A binder to this site on the bacterial PanD regulatory factor had to suit a mixed surface, where aromatic and aliphatic side chains lay among charged and polar groups that are costly to bury without a partner. The starting binder was a nanobody. Structures were modelled, and every effect on binding came from a computed assessment of the interface rather than an experiment.

Target: MDITIVQAKPVDAEDILLLQQMAYQSEALLYQDDSIPALQQTLESLRAQFTNTLLLKASLAEGRIVGSVRGHVVGNTCHVGRLIVHPNFQRRGIGSDLLNALERQFPDITRFELFTGHKSAGNLRLYRRHGYQEYRREPIHAGLTMIYLEKHQTRT

Starting nanobody: QVQLVESGGGSVQAGGSLRLSCAASGYIPSTYYMAWFRQAPGKGDERVAVITSDGDKKNYADSVKGRFTISQDNAKNTVYLQMNSLKPEDTALYYCASADDFGAFWRFDNWGQGTQVTVSS

In silico complex, binder last:
């Protein structure tokens, strides 16, 4: 299976949003919350986000988008978010490849930061495998503790 | 970063109405969520309403559904909370917060100082 990872453009926004809505169904079920912000993003919001956020897309040979990740820089930190893989294409290294590709886009950044929920075991395992370490927990309510992870790197 | 300033709080009798304002200034991200929270005496924080920066999506806590309306005026970088049919249990410090439209879950990184609402019976 040939996967191509490149920067997404605003014309990709609708396809990425549909993928996002599909990919976060399992997260919504896991936390019993279909109002999570990843399911509430509008097309207009996503289009606007390209202005100061780098989005990557993972595409099949025929052009179908099956994965995405995004990063935005504040100071010396790149915030990584919305790492998504189509449910039928999971467990094939696409999430790992997207995360690696995103980090390579920011060689001058000294810190990457992200967060996920405490029940998101697959995400936590992926981030830890890539050298992310938990630096903070925040109880939100009985069903959700936020786990904040960071990775430091030396500038090149 | 974004600075948030609330106004419009005060005292009102049960059944009355108030309109709160949250003015945003400083660095304003191109995409974000704005929310109203409240903290009643001796209670934890409750998120009462959320709006996307484009105004297209709104969510409410069950305790305020049908009585409170969140809205925005992007020309003024201001978000409003219209509170109708107020009850004594709505008495709280009301404050706004912002979160990036970015992660899977809500991360509210910027907070206002709050405005007091007191509803007498």
């Amino acid at each position: 299976m040939d996967i191509t990872i490149v920067q997404a453009k605003p014309v990709d926004a609708e396809d990425i949003l549909l993928l996002q809505q599909m990919a976060y169904q399992s997260e919504a079920l896991l936390y019993q919350d279909d109002s999570i912000p990843a399911l509430q993003q509008t097309l207009e919001s996503l289009r606007a986000q390209f202005t100061n956020t780098l989005l990557l897309k993972a595409s099949l040979a025929e052009g179908r988008i099956v994965g995405s990740v995004r990063g935005h820089v504040v100071g010396n930190t790149c915030h990584v978010g919305r790492l998504i893989v189509h449910p039928n294409f999971q467990r094939r290294g696409i999430g790992s490849d997207l995360l690696n590709a995103l980090e390579r886009q920011f060689p001058d950044i000294t810190r990457f930061e992200l967060f996920t929920g405490h029940k998101s075991a697959g995400n936590l395992r992926l981030y830890r495998r890539h050298g992310y370490q938990e630096y903070r927990r925040e109880p939100i309510h009985a069903g959700l503790t936020m786990i904040y992870l960071e990775k430091h790197q030396t500038r090149t | 970063q974004v600075q948030l300033v609330e106004s419009g709080g005060g005292s009102v009798q049960a059944g009355g109405s108030l309109r709160l304002s949250c003015a945003a200034s400083g660095y304003i991200p191109s995409t974000y969520y704005m929310a109203w929270f409240r903290q009643a005496p001796g209670k934890g924080d409750e998120r009462v309403a959320v709006i996307t920066s484009d105004g297209d999506k709104k969510n409410y806590a069950d305790s305020v559904k049908g009585r409170f309306t969140i809205s925005q005026d992007n020309a003024k970088n201001t978000v409003y909370l219209q509170m109708n049919s107020l009850k004594p249990e709505d008495t709280a410090l009301y404050y706004c917060a912002s979160a990036d439209d970015f992660g899977a879950f809500w991360r509210f990184d910027n907070w206002g100082q709050g405005t007091q609402v007191t509803v007498s019976s």

Numbering runs sequentially along each chain, not by an antibody convention. All substitutions were in the binder, each variant being built on the best design so far.

Tyr33Ile/Asp54Thr/Phe105Tyr modified the starting binder, and its predicted affinity fell. In CDR1, Tyr33 had packed on target Pro37 and hydrogen-bonded to its backbone, a bond isoleucine's side chain cannot make. Asp54 in CDR2 had bonded to target Thr42, while Phe105 in CDR3 had nestled among target Tyr31, Ile36, Leu144 and Met146, where a hydroxyl might lack a partner. No reliable pose emerged to check this.

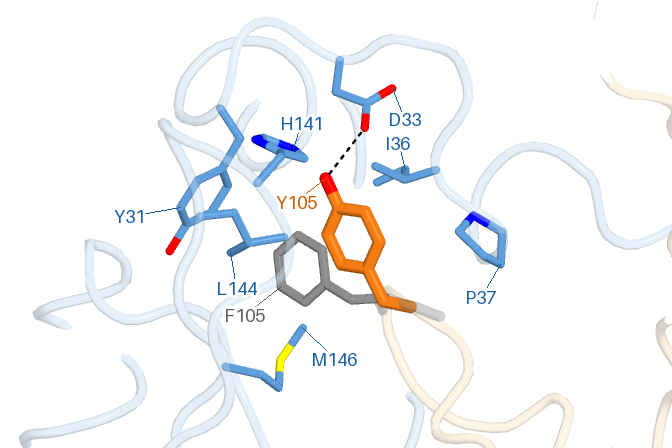
Phe105Tyr near target Tyr31, Ile36 and Met146, with the old side chain gray, the new one orange and target residues blue. Throughout, dashed lines are the polar contacts of just the one model drawn; the discussion ignores those that don't recur across predictions.

Asp54Glu/Phe102Asn/Ala104Ser/Phe105Ile left the binder much weaker in prediction. In CDR3, Phe102 had lain against target His72, His79 and Gly81, and Ala104 against target Tyr24. The new complex was uncertain, but removing two aromatic rings together plausibly cost too much packing.

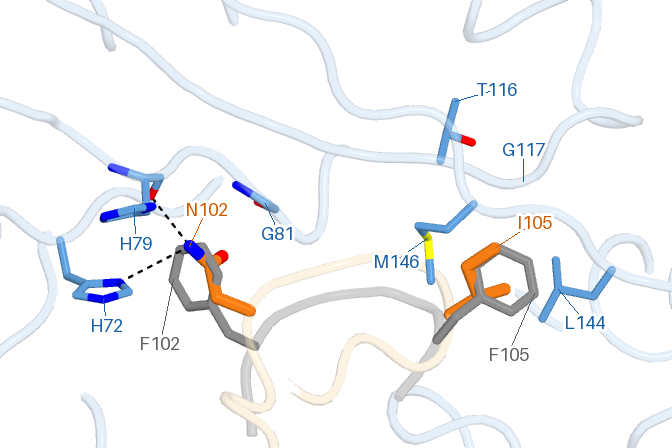
Phe105Ile and Phe102Asn with target His72, His79, Leu144 and Met146.

For Lys57Tyr/Trp106Pro, the computed verdict was a severely impaired binder. Lys57 in CDR2 had rested on target Thr42, and Trp106 in CDR3 on target Pro37. Proline removes a large ring and restricts the backbone, but without a dependable model neither substitution could be blamed.

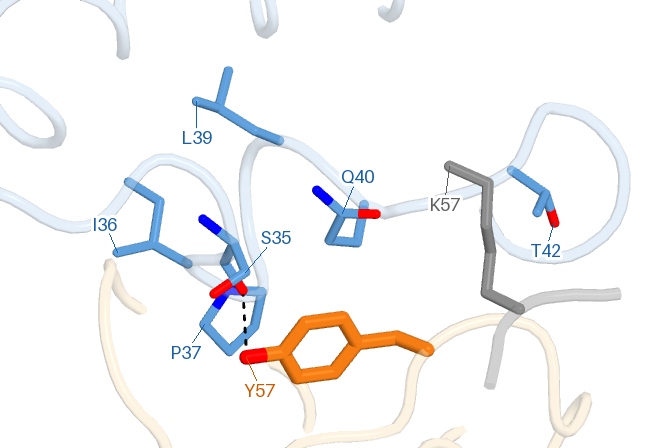
Lys57Tyr beside target Ser35, Gln40 and Thr42.

Judged against the starting design, the predicted hold of Asp101His/Gly103Arg/Phe105Trp was far looser. In CDR3, Asp101 had formed a salt bridge with target Arg82, and the Gly103 backbone had bonded to the same residue. Losing the acid while adding a positive charge and more bulk probably suited that spot poorly, although the pose was unresolved.

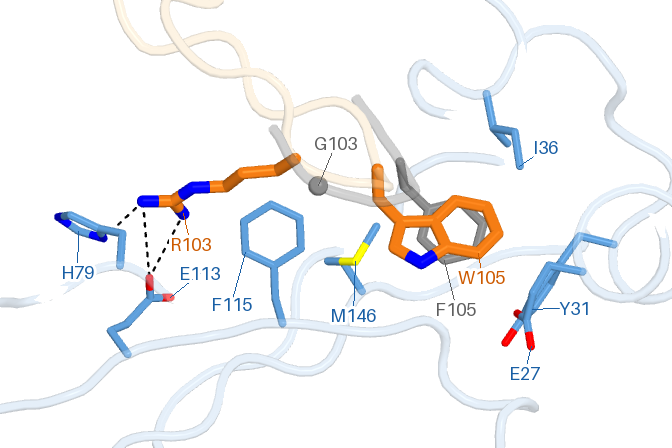
Phe105Trp and Gly103Arg with target Tyr31, Glu113 and Phe115.

With Asp100Asn/Gly103Asp/Ala104Met, expected affinity dropped sharply. Asp100 had only grazed target His72. No trustworthy complex was obtained, but larger side chains at 103 and 104 may have crowded the loop against target Arg82 and Tyr24.

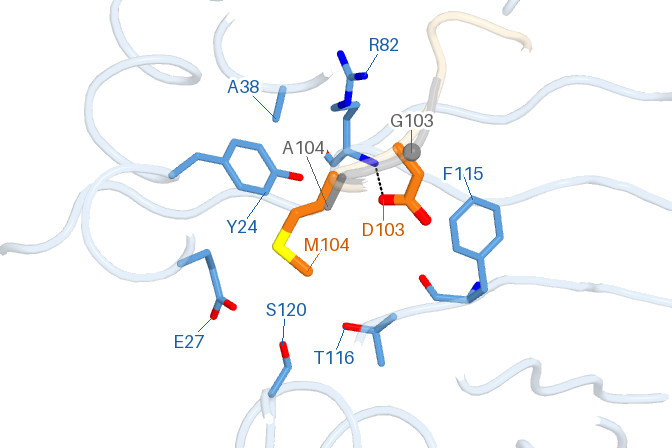
Ala104Met and Gly103Asp near target Tyr24, Arg82 and Phe115.

Thr52Asn/Phe105Leu/Trp106Pro/Phe108Tyr made a much stronger predicted binder and became the best design so far. Positions 52 and 108 had lacked steady contacts; now Asn52 hydrogen-bonded to target Gln40 and Tyr108 packed on target Ile140. Leu105 touched less than phenylalanine had, keeping target Tyr31 and Met146, while Pro106 met target Pro37 and Leu144.

The framework joined in, Phe37 reaching target Ile140 and Arg47 pairing with target Asp33, though binder Thr31 lost target Ala48 and Gln49. Smaller CDR3 side chains may have let the nanobody settle differently. Trp106Pro had also appeared in a losing variant, so its accompanying substitutions evidently mattered.

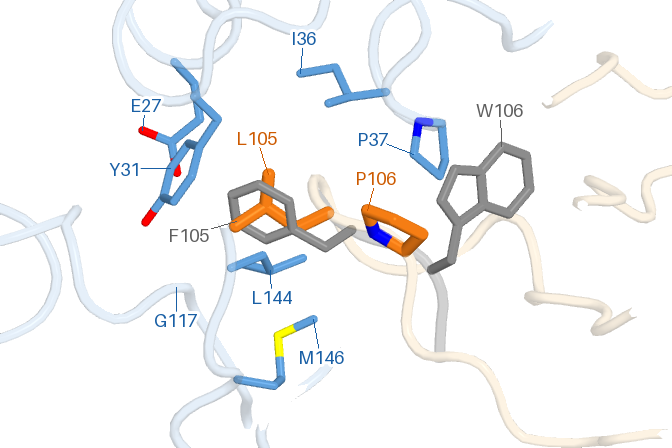
Phe105Leu and Trp106Pro among target Tyr31, Pro37, Leu144 and Met146.

The Val50Lys/Leu105Gln variant was computed to be heavily impaired. Val50 in CDR2 had scarcely reached target Ser35, while Leu105 had packed on target Tyr31 and Met146. Replacing nonpolar groups with a charge and an amide may have made burial costly, though no firm pose showed it.

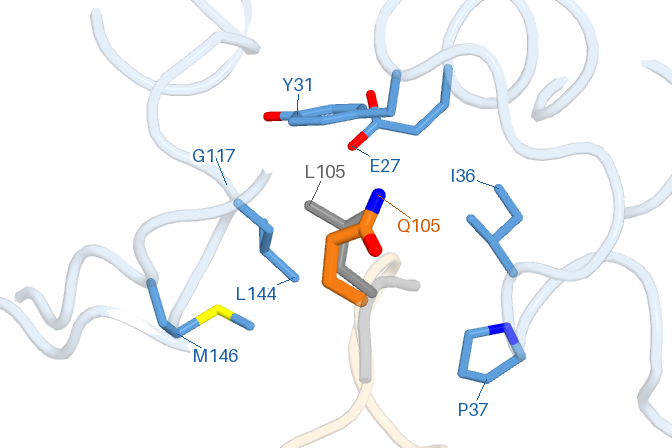
Leu105Gln beside target Tyr31, Ile36 and Met146.

Compared with the best design so far, Lys57Gly/Phe102Leu/Gly103Ile/Ala104Gly had a far looser predicted grip. Lys57 had packed on target Gln40, and residues 102 to 104 had made backbone hydrogen bonds to target Arg82 and Ala38. The variant could not be placed reliably; shifting the glycine and introducing a branched residue perhaps distorted this stretch.

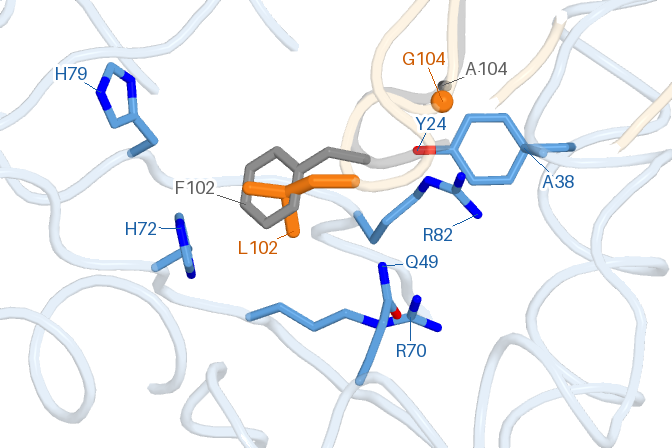
Phe102Leu and Ala104Gly with target Tyr24, Ala38, His72 and Arg82.

Thr31Gln/Asp101Lys/Gly103Ala sent predicted affinity steeply down. Thr31 had rested on target Ser45. Lysine reversed the charge that had paired with target Arg82, making repulsion a likely explanation, although the geometry was uncertain.

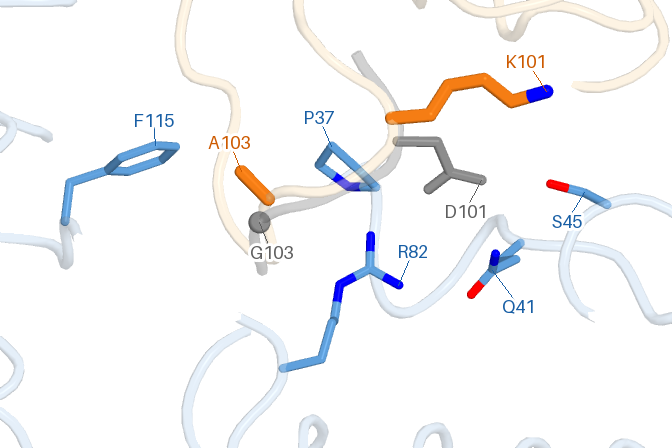
Asp101Lys and Gly103Ala near target Gln41, Ser45 and Arg82.

Thr31Val/Gly55Thr/Lys57Tyr left the binder stronger in the model and was carried forward. Tyr57 spread across target Ser35 and Gln40, where lysine had packed only on Gln40. Val31 merely brushed target Ser45, Thr55 came lightly against target Gln40 and Thr42, and binder Asn59 lost a bond to target Asp34. The ring's broader packing was a plausible contributor, though Lys57Tyr had lost earlier in different company.

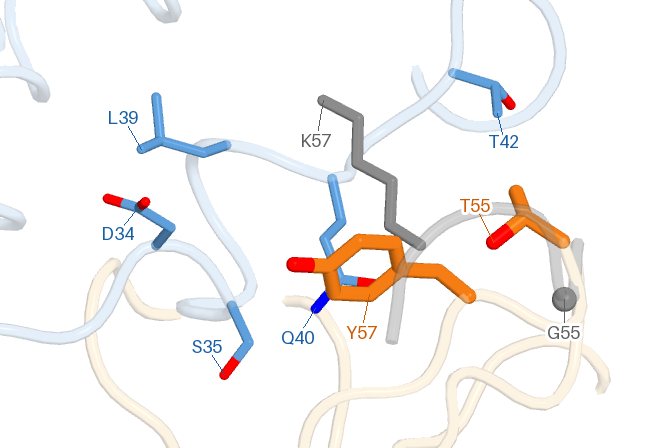
Lys57Tyr and Gly55Thr beside target Ser35, Gln40 and Thr42.

The computed verdict on Asp101Gln/Phe102Leu was a greatly impaired binder. Gln101 kept a hydrogen bond to target Ser45 but could not keep the salt bridge to target Arg82. Leu102 retained target His79 and Gly81 while losing Arg70, His72 and Val80. Small gains elsewhere apparently could not repay the lost charge pair and packing.

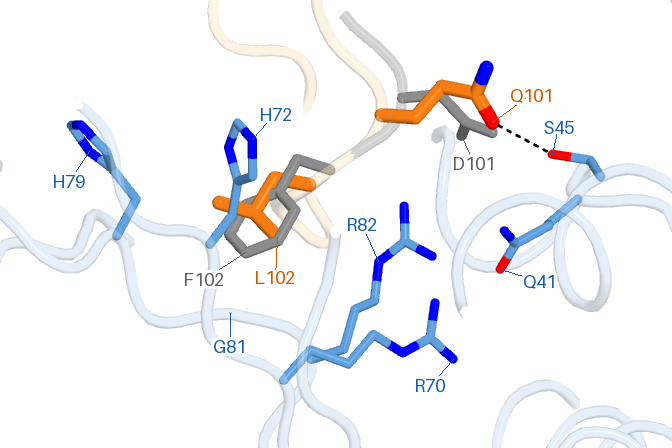
Phe102Leu and Asp101Gln with target Ser45, His72, His79 and Arg82.

Against the best design so far, the expected hold of Ile28Thr/Val31Ile/Asp54Glu/Tyr57Lys was looser. Neither Thr28 nor Ile31 made steady contact. The longer Glu54 bonded to target Thr42 but approached the like charge of target Glu44, and Lys57 gave up the ring's packing on target Ser35 and Gln40. Either could explain the decline.

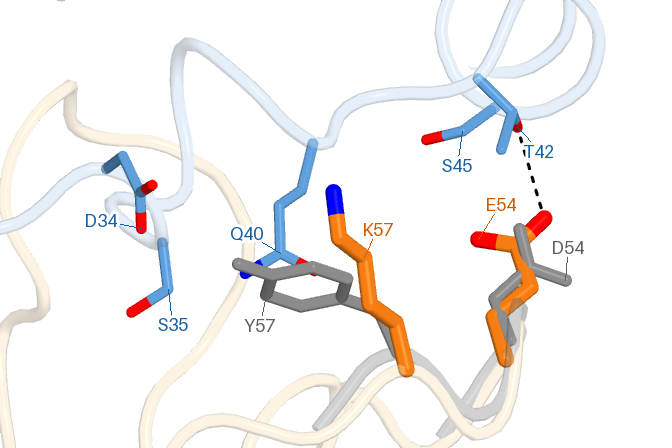
Tyr57Lys and Asp54Glu near target Ser35, Gln40 and Thr42.

Through Phe102Glu/Asp109Val, predicted affinity rose, giving a new best design so far. Glu102 exchanged the ring's broad packing and a backbone bond to target Arg82 for a hydrogen bond to target His72 and packing on His72 and Phe115. A carboxylate may have suited this histidine- and arginine-rich patch. However, Val109 lost aspartate's faint contact with target Tyr148, and Asp101 lost bonds to target Ser45 and Gln49, so contacts explained the gain only partly.

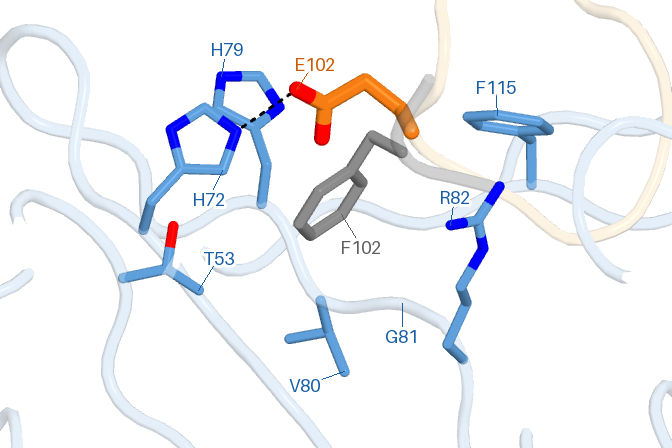
Phe102Glu beside target His72, Arg82 and Phe115.

Glu102Gln/Leu105Tyr produced a much weaker predicted binder, with no credible pose. Glutamine removed the charge beside target His72, and tyrosine put a larger, hydroxyl-bearing group where leucine had packed on target Glu27 and Tyr31. Their effects could not be separated.

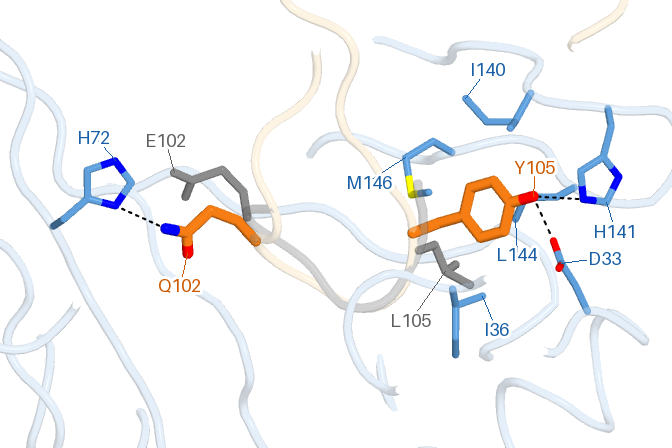
Leu105Tyr and Glu102Gln with target Ile36, His72 and Met146.

Tyr33Val/Gly103Asn was computed to be badly impaired. Asn103 added hydrogen bonds to the backbone of target Arg82 and Phe115. Yet Val33 lost tyrosine's packing on target Pro37 and Gln40, and binder Asn52 also let go of Gln40. Those losses, or strain from replacing glycine, presumably outweighed the new bonds.

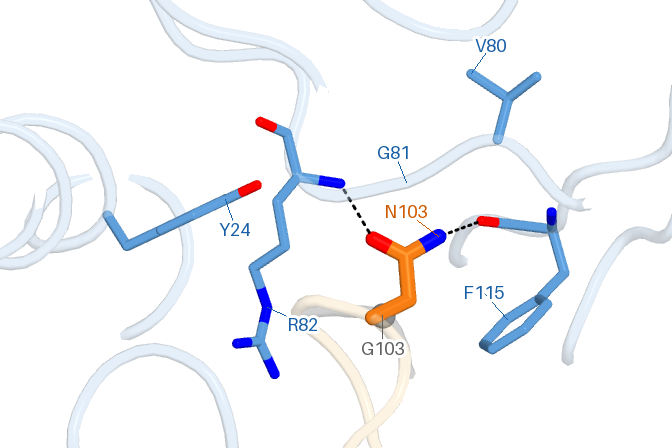
Gly103Asn near target Tyr24, Arg82 and Phe115.

Relative to the best design so far, Asp101Glu/Leu105Asn had a far looser modelled hold. Glutamate kept the charge facing target Arg82 but lengthened its reach, while asparagine made the contact with target Tyr31 polar. The complex was too uncertain to show which mattered.

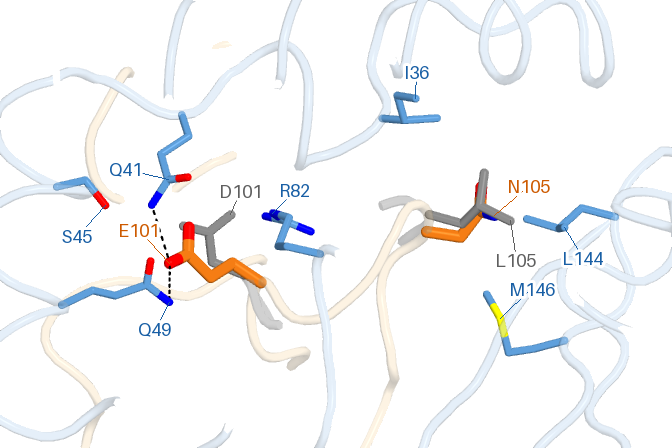
Leu105Asn and Asp101Glu with target Arg82, Leu144 and Met146.

The best design overall carried Thr31Val/Thr52Asn/Gly55Thr/Lys57Tyr/Phe102Glu/Phe105Leu/Trp106Pro/Phe108Tyr/Asp109Val. It had a confidently modelled interface and was predicted to bind far better than the start.

Final nanobody: QVQLVESGGGSVQAGGSLRLSCAASGYIPSVYYMAWFRQAPGKGDERVAVINSDTDYKNYADSVKGRFTISQDNAKNTVYLQMNSLKPEDTALYYCASADDEGALPRYVNWGQGTQVTVSS

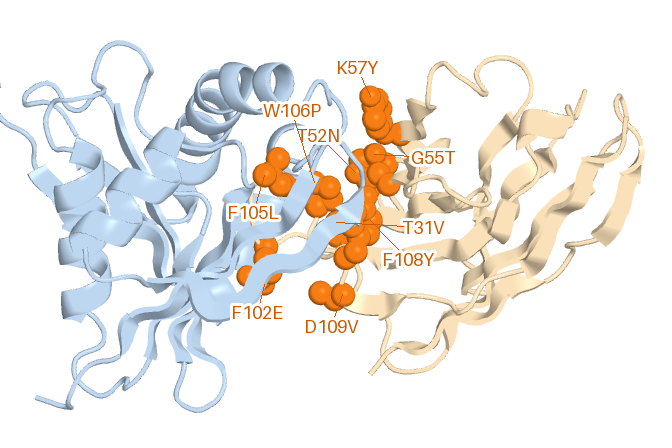
The whole final complex, with the target pale blue, the binder pale orange and side chains differing from the start as orange spheres.

The predictions favored a CDR3 with Asp101 paired to target Arg82, an acid at 102 beside target His72, and small Gly103 and Ala104 bonding through their backbones to target Arg82 and Ala38. Beyond these, they favored compact nonpolar Leu105 and Pro106 against target Tyr31, Pro37 and Leu144, with Arg107 lying on target Phe115 and Tyr148. Aromatic Tyr108, Phe37 and Trp111 covered target Ile140. The rings of Tyr33 and Tyr57 and the amide of Asn52 gathered around target Gln40, while Arg47 paired with target Asp33.

They disfavored variants that replaced Asp101, enlarged Gly103, shrank Tyr33, or put polar or bulkier residues at 105. Every variant combined substitutions, so these preferences held for combinations, and no single substitution's effect was isolated.